Fitting a nanobody to a STAS/SEC14 domain protein

An aspartate on a beta strand is the landmark of this site, a negative charge with an arginine nearby and loops around it. It belongs to a STAS/SEC14 domain-containing protein from Motiliproteus. Nothing here has been tested at the bench, and every structure and effect on binding is a model's prediction.

The target sequence is: MAITYTVKPLNQLIVVKYLGKNSDKGVISFFSELIDDPELDLHCDLLIDVTDAVVDAPESVERYTGLRRHWNSKWPQSSRIAVIAPLDLTYGMARMHIAYTGRSEEQYQVFRSAQEALAWLDQPASVLED

The starting nanobody is: QVQLVESGGGSVQAGGSLRLSCAASGYIFSFRVMGWFRQAPGKEREGVAALRLRRQESYYADSVKGRFTVSLDNAKNTVYLQMNSLKPEDTALYYCAAALRAKDDTLPPENYDYWGQGTQVTVSA

Folding the sequences together gives this model.
Amino acid sequence: MAITYTVKPLNQLIVVKYLGKNSDKGVISFFSELIDDPELDLHCDLLIDVTDAVVDAPESVERYTGLRRHWNSKWPQSSRIAVIAPLDLTYGMARMHIAYTGRSEEQYQVFRSAQEALAWLDQPASVLED
Amino acid sequence: QVQLVESGGGSVQAGGSLRLSCAASGYIFSFRVMGWFRQAPGKEREGVAALRLRRQESYYADSVKGRFTVSLDNAKNTVYLQMNSLKPEDTALYYCAAALRAKDDTLPPENYDYWGQGTQVTVSA
Repeated sequence: MAITYTVKPLNQLIVVKYLGKNSDKGVISFFSELIDDPELDLHCDLLIDVTDAVVDAPESVERYTGLRRHWNSKWPQSSRIAVIAPLDLTYGMARMHIAYTGRSEEQYQVFRSAQEALAWLDQPASVLED
Repeated sequence: QVQLVESGGGSVQAGGSLRLSCAASGYIFSFRVMGWFRQAPGKEREGVAALRLRRQESYYADSVKGRFTVSLDNAKNTVYLQMNSLKPEDTALYYCAAALRAKDDTLPPENYDYWGQGTQVTVSA
């Protein structure tokens, strides 16, 4: 069970990737630790790839609304958050989450492909290569 | 509350060099594109150089390619325009501009959201 991340400082980007099953507690712990990491510069955009996420049951959005607002209050309002969700279930879940973040569609969007997400972030495709 | 302030303008003889600076009062991270424009008396404002910040790519008008270089100092929230091999036709009021969204073409002035007051560059023969 893992959520991993890579920092691309020259591109002002953090890339987060979900791998397999992730409990609500696991997701909460990951993002809480990310926000509170004193070595990270949060003046960056966020790319969240849920392509390989395994979803057993729909996530409860109401239960975690306050925590998600807190995470978004720490991330700069000028940051853009892009989610890559090719499958209908994860796409639908990610779009529901926009409503609970307090961020506009200009700040937070869901895409079905990496190519679309990177274009919206104005990132080169090479940013995902080592 | 974003303010862009240009500096470094002045008078120089043809063949000389100048370095313009554009300081931003907020975080430059908020922008996707920073650009330099110029306007000579009686002419339309034209794009000179632009930098797409996420892609780390620079773009130049044909008239300045090879002579001008745009660069960023992120720590100082400052964009520079290094102008070499200056010609009298480079005489103009130079503006710094910033855009919140990147578009395919970086040189049209209508694609920019914030503008500085300008700094004069005069190149004598």

Numbering runs sequentially along each chain and follows no antibody scheme. The aspartate is the target's D45 and the arginine its R80. At the start, the binder's R32 and R54 form salt bridges with D45, and its R52 pairs with the target's D122. CDR1 lies against the target loops bearing H43 and S78, CDR2 spans from L10 to P124, and CDR3 meets R80 and D122. Each design modifies the best design so far, initially this one.

The first design replaces S with Y at position 30, R with T at 32 and A with I at 102. Predicted affinity falls sharply, and no reliable pose emerges. Threonine cannot reproduce R32's salt bridge to the target's D45, and the other replacements add bulk near its S78 and D122. Any of these could be responsible.

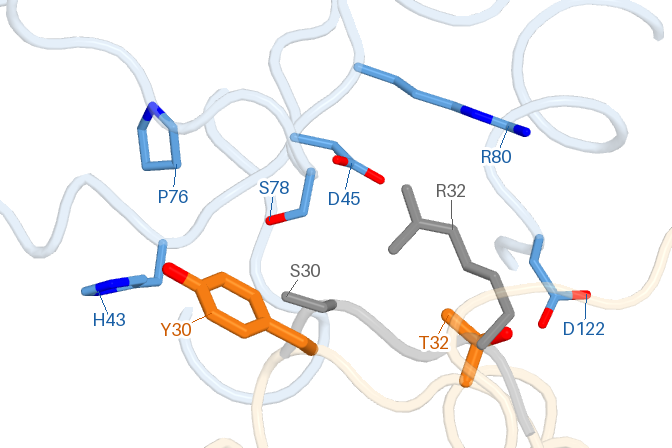
S to Y at 30 and R to T at 32 near the target's D45, S78 and R80, with old side chains gray, new ones orange and target residues blue. Dashes in these pictures mark polar contacts in a single prediction; the text follows the consensus of the predictions, so the two can differ.

Next come S to T at position 58, R to S at 101 and P to A at 108, together predicted to be very harmful. The binding mode becomes uncertain. Of the old residues, only R101 in CDR3 engages the target, pairing with E106 while sitting near the like charge of R80. Losing that pair may matter, as may losing the proline's rigidity.

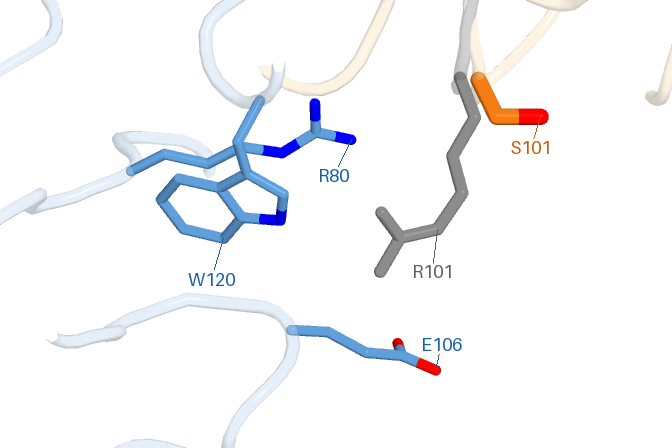
R to S at 101, overlaid on the earlier pose, with the target's R80, E106 and W120.

With S to R at position 30 and R to K at 54, predicted affinity drops steeply. The model cannot place the binder confidently. Lysine keeps the charge that R54 offers the target's D45 but may miss its contacts with Q12 and D122, while position 30 grows considerably beside S78. Their effects cannot be separated.

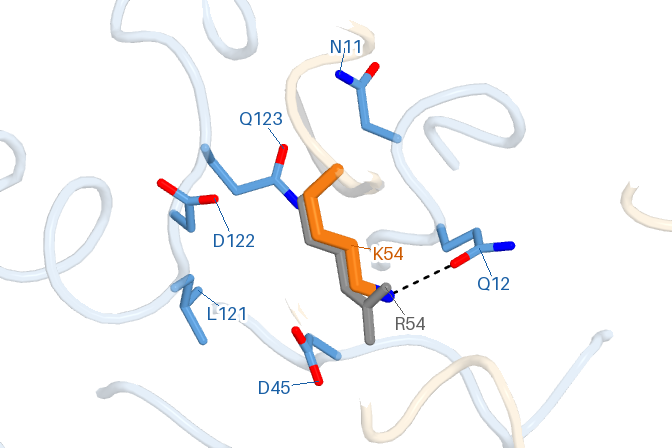
R to K at 54 among the target's N11, Q12, D45 and D122.

Combining F to L at position 29, R to G at 32 and L to F at 100 is predicted to do great harm, and leaves no dependable pose. CDR1 gives up both the ring lying against the target's Q12, H43, C44, S78 and S79 and its bridge to D45. L100 bonds to the target's R80 through its backbone, so its side chain's role is less clear.

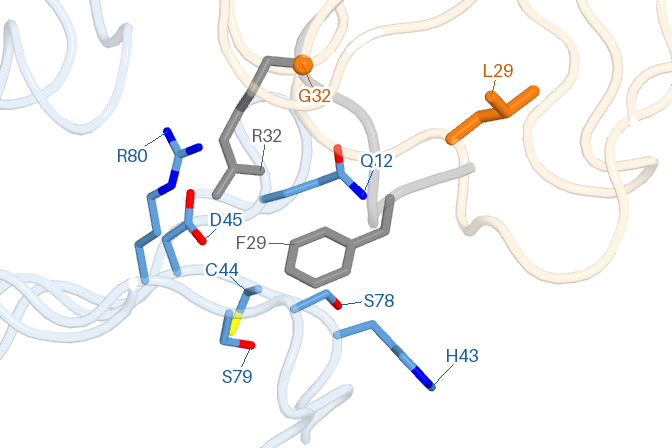
F to L at 29 and R to G at 32, overlaid on the earlier pose, with the target's H43, D45, S78 and R80.

Predicted affinity falls a long way with Y to V at position 27, R to V at 32 and R to K at 55. No convincing complex forms. The binder loses a ring against the target's H43 and, again, a bridge to D45. Lysine may also be a poor substitute for R55, which lies along the target's D122 and P124 and bonds to the Q123 backbone.

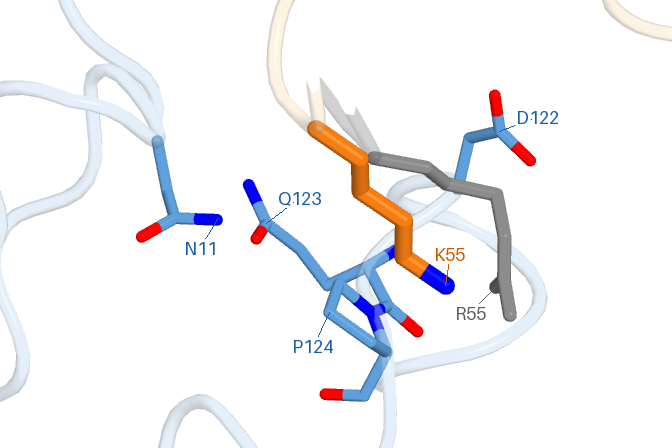
R to K at 55, overlaid on the earlier pose, with the target's D122, Q123 and P124.

The pairing of Q to N at position 56 with A to D at 102 is predicted to be strongly harmful, with the pose unresolved. Asparagine has less reach toward the target's L10. The aspartate puts a negative charge where alanine touches the target's D122, so repulsion is a plausible cause.

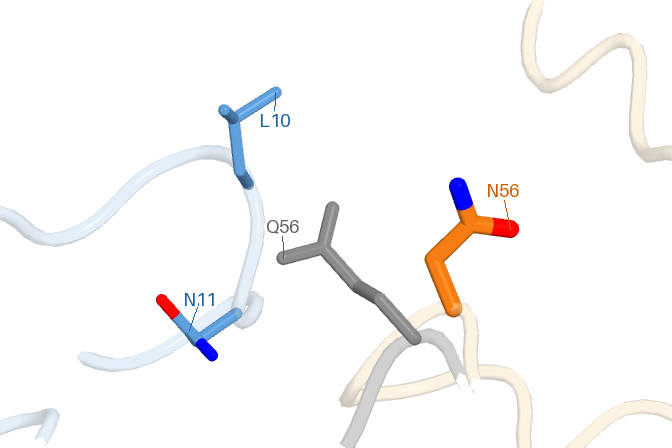
Q to N at 56, overlaid on the earlier pose, with the target's L10 and N11.

Replacing Y with A at position 27 and A with S at 102 is predicted to be harmless, though no improvement. Contact with the target's H43 is lost at 27, but the small serine hydrogen bonds to D122, and the binder's R55 gains a backbone bond to that same residue. Loss and gain may cancel. The starting design stays in place.

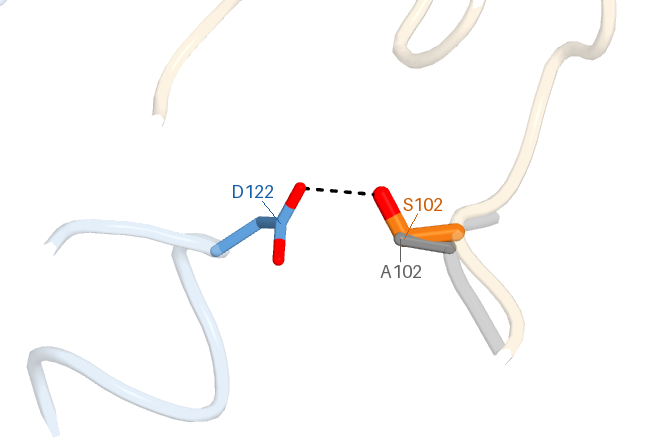
A to S at 102 beside the target's D122.

With L to Q at position 53 and R to N at 101, predicted affinity rises. Q53 only brushes the target's L10 and Q12. The clearer change is at 101, where neutral asparagine hydrogen bonds to the target's R80 instead of confronting it with a positive charge. That may outweigh the lost E106 bridge, though neither replacement is tested alone. The binder also resettles: R32 gains contact with D122, R54 lets go of Q12 and D122, Y27 leaves H43, and F29 now only grazes S78. This becomes the best design so far, and both replacements carry forward.

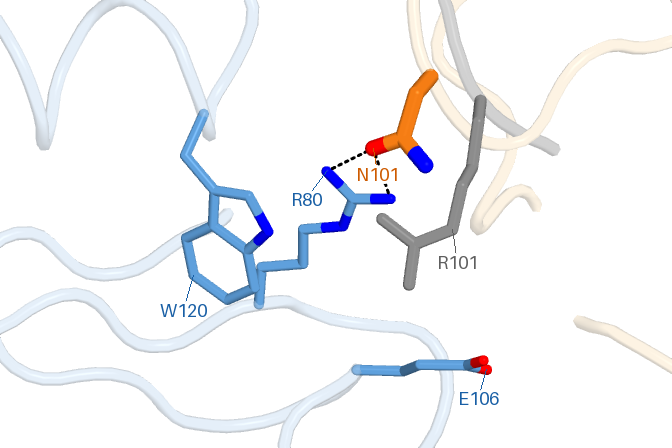
R to N at 101 with the target's R80, E106 and W120.

On that background, S to T at position 30 and R to L at 54 are predicted to be very harmful. No trustworthy pose is found. Threonine is a modest change near the target's S78, so suspicion falls on leucine, which cannot form a salt bridge with D45.

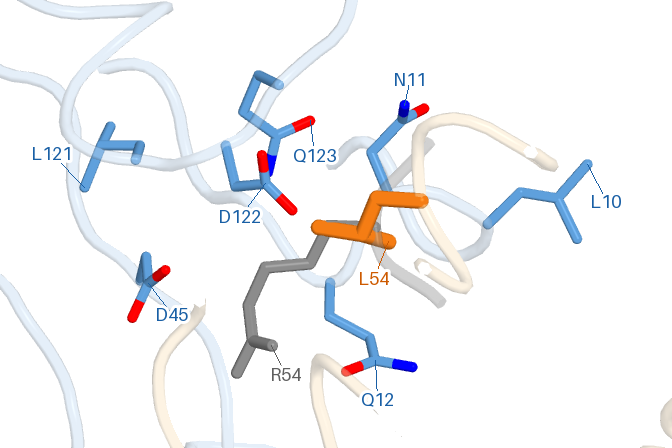
R to L at 54 among the target's N11, Q12, D45 and D122.

Predicted affinity falls with Q to I at position 53 and Q to N at 56. Isoleucine makes the same glancing contact as Q53, while the shorter N56 largely withdraws from the target's L10. The binder's R55 also loses its bond to the Q123 backbone, suggesting that CDR2 sits less snugly.

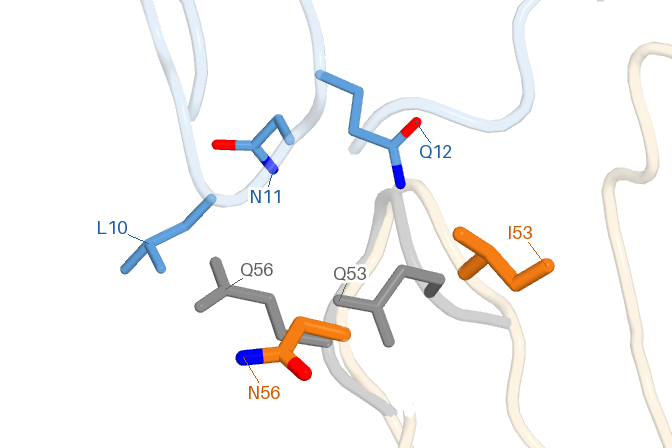
Q to I at 53 and Q to N at 56 beside the target's L10, N11 and Q12.

A design with S to R at position 30 and R to L at 55 brings a large fall in predicted affinity and no settled pose. Leucine's side chain cannot donate R55's hydrogen bond to the target's Q123 backbone, though the arginine added to CDR1 may contribute too.

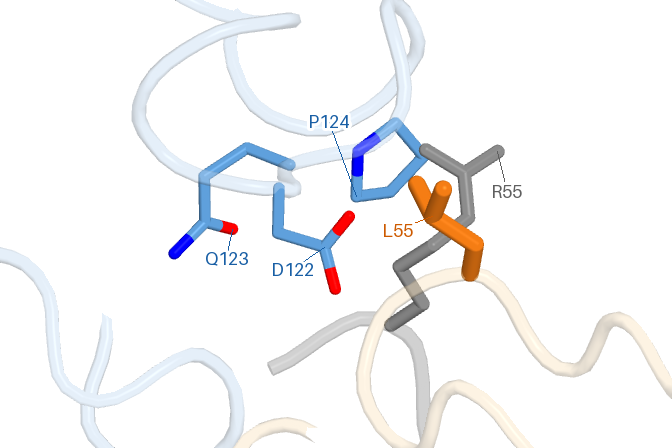
R to L at 55 with the target's D122, Q123 and P124.

Together, I to R at position 28, F to Y at 29 and R to I at 54 are predicted to be severely harmful. Here there is a pose to read. R28 finds no lasting partner, and Y29 only skims the target. I54 rests against the target's D122, without the old D45 bridge or N11 backbone bond, and the binder's R55 slips off Q123 and P124, bonding to the D122 backbone instead. Hydrophobic contact seems a poor exchange for charge at 54.

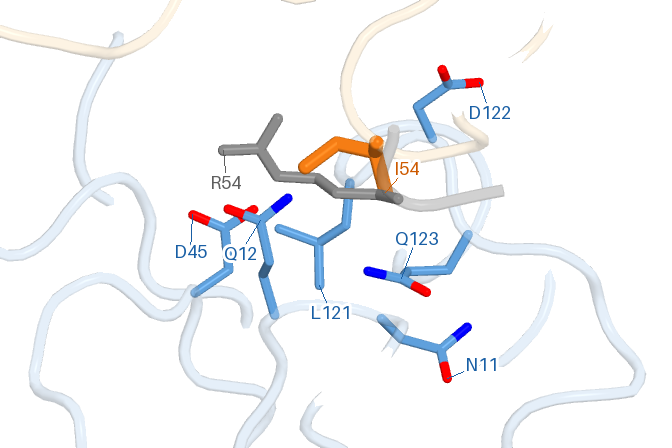
R to I at 54 among the target's N11, D45, D122 and Q123.

Replacing R with T at position 32, R with Y at 54 and R with H at 55 makes predicted affinity fall drastically. The pose is indeterminate. The binder's salt bridges to the target's D45 go, along with R55's long reach toward Q123, so this acidic surface probably lacks enough positive partners.

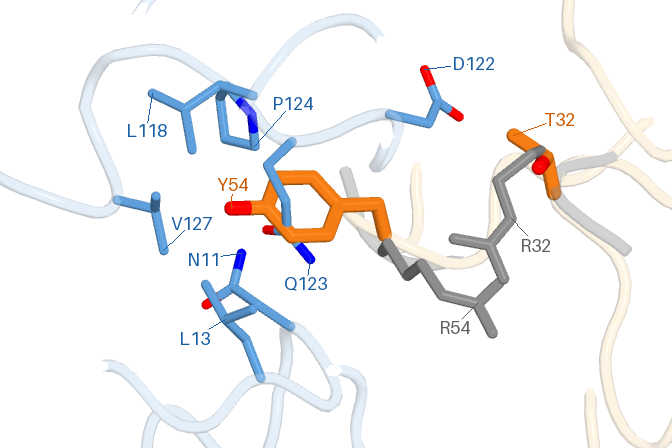
R to Y at 54 and R to T at 32, overlaid on the earlier pose, with the target's N11, D122, Q123 and P124.

R to L at position 54, this time with N to S at 101, is predicted to be very harmful, and the model offers no firm placement. Leucine removes a bridge to the target's D45, and serine may be too short to keep asparagine's bond to R80.

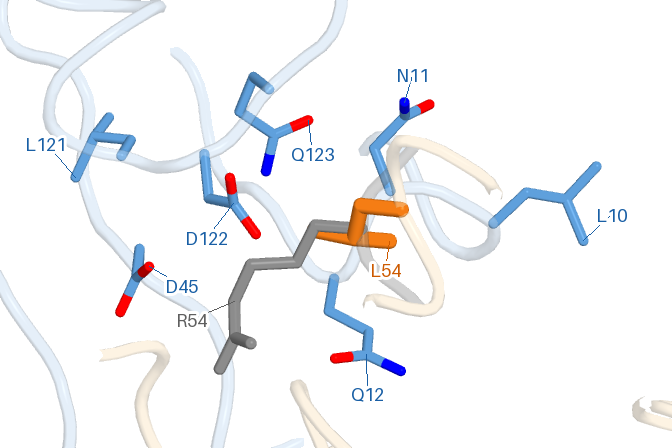
R to L at 54 with the target's N11, D45, L121 and D122.

For S to D at position 30 and R to V at 32, predicted affinity falls heavily. The binder moves to a different pose, with its D30 pairing with the target's K25 and bonding to G26 and S29, and its V32 against E33. These new contacts evidently do not make up for leaving D45.

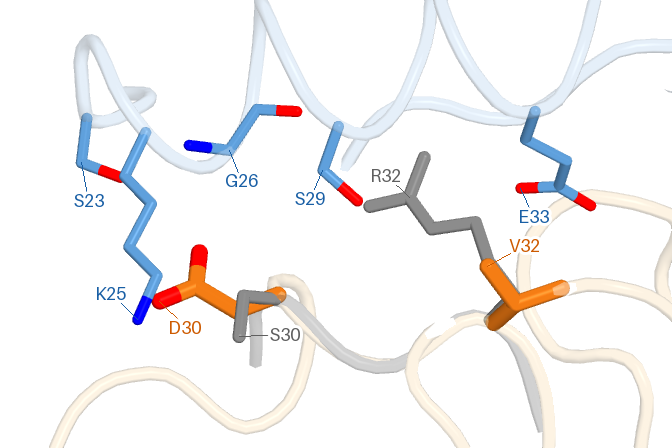
R to V at 32 and S to D at 30, with the old binder overlaid on the new pose, near the target's K25, G26, S29 and E33.

The combination of S to T at position 30, R to F at 55 and N to R at 101 is predicted to be highly harmful. No credible pose remains. Phenylalanine cannot hydrogen bond to the target's Q123, and arginine at 101 would restore the like charge beside its R80.

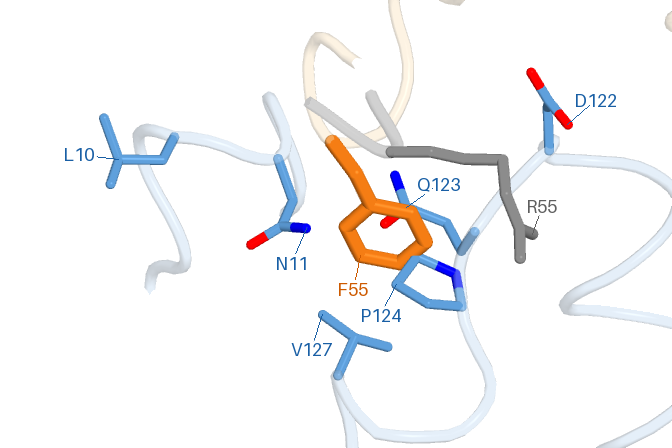
R to F at 55, overlaid on the earlier pose, with the target's D122, Q123 and P124.

Taken together, F to H at position 29, S to R at 30 and R to K at 54 are predicted to be helpful. Where F29 had been only grazing the target, H29 nestles against H43, C44, S78 and S79 and hydrogen bonds to S78. R30 also leans on S78, and K54 keeps the D45 bridge and N11 backbone bond. The binder's Y27 returns to H43 with a hydrogen bond, and its Q53 bonds to Q12. The same replacements at 30 and 54 fared badly on the starting design, so their value appears to depend on H29, on Q53 and N101, or on both. All three carry forward in the new best design so far.

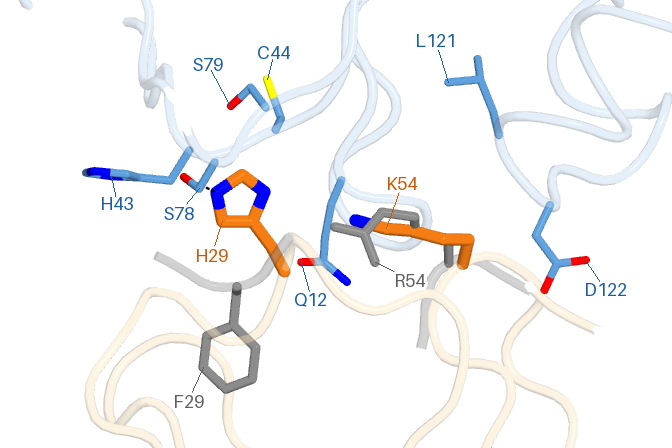
R to K at 54 and F to H at 29 with the target's Q12, H43, C44, S78 and S79.

With Q to G at position 56 and N to K at 101, predicted affinity falls. Glycine gives up the packing on the target's L10, and lysine makes no lasting contact, perhaps repelled by the R80 that asparagine had bonded. A new salt bridge from the binder's R55 to D122 does not compensate.

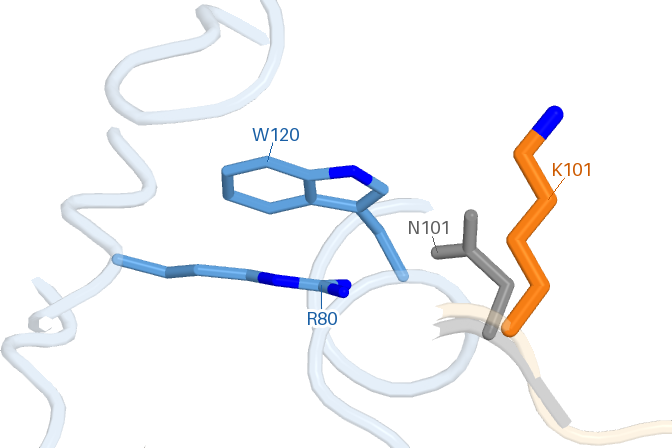
N to K at 101 near the target's R80 and W120.

The best design overall therefore carries H29, R30, Q53, K54 and N101. Its predicted affinity is far above the starting design's, and its interface is modelled with confidence.

Its sequence is: QVQLVESGGGSVQAGGSLRLSCAASGYIHRFRVMGWFRQAPGKEREGVAALRQKRQESYYADSVKGRFTVSLDNAKNTVYLQMNSLKPEDTALYYCAAALNAKDDTLPPENYDYWGQGTQVTVSA

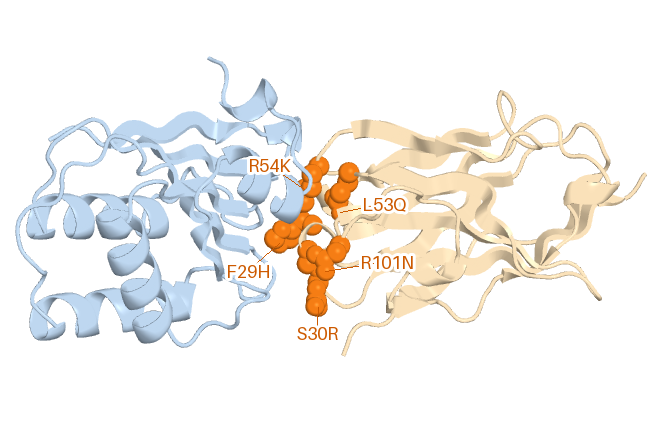
The final complex, with the target pale blue, the binder pale orange and side chains that differ from the start as orange spheres.

The predictions favor a binder that meets the target's D45 and D122 with positive side chains: R32 and a basic residue at 54 for D45, R52 for D122, and R55 lying along D122 to P124. Every design that replaces R32 or R55, or removes the charge at 54, fares much worse, although always with other replacements present.

Around that core, the favored side chains combine fit with hydrogen bonding: histidine at 29 against the target's S78, tyrosine at 27 by H43, glutamine at 53 for Q12 and at 56 for L10, and neutral asparagine at 101 facing R80. Position 102 seems to suit a small, uncharged residue such as alanine or serine. The predictions argue against hydrophobic replacements for the basic anchors, a shorter side chain at 56, a positive charge at 101, and bulk or negative charge at 102 beside the target's D122.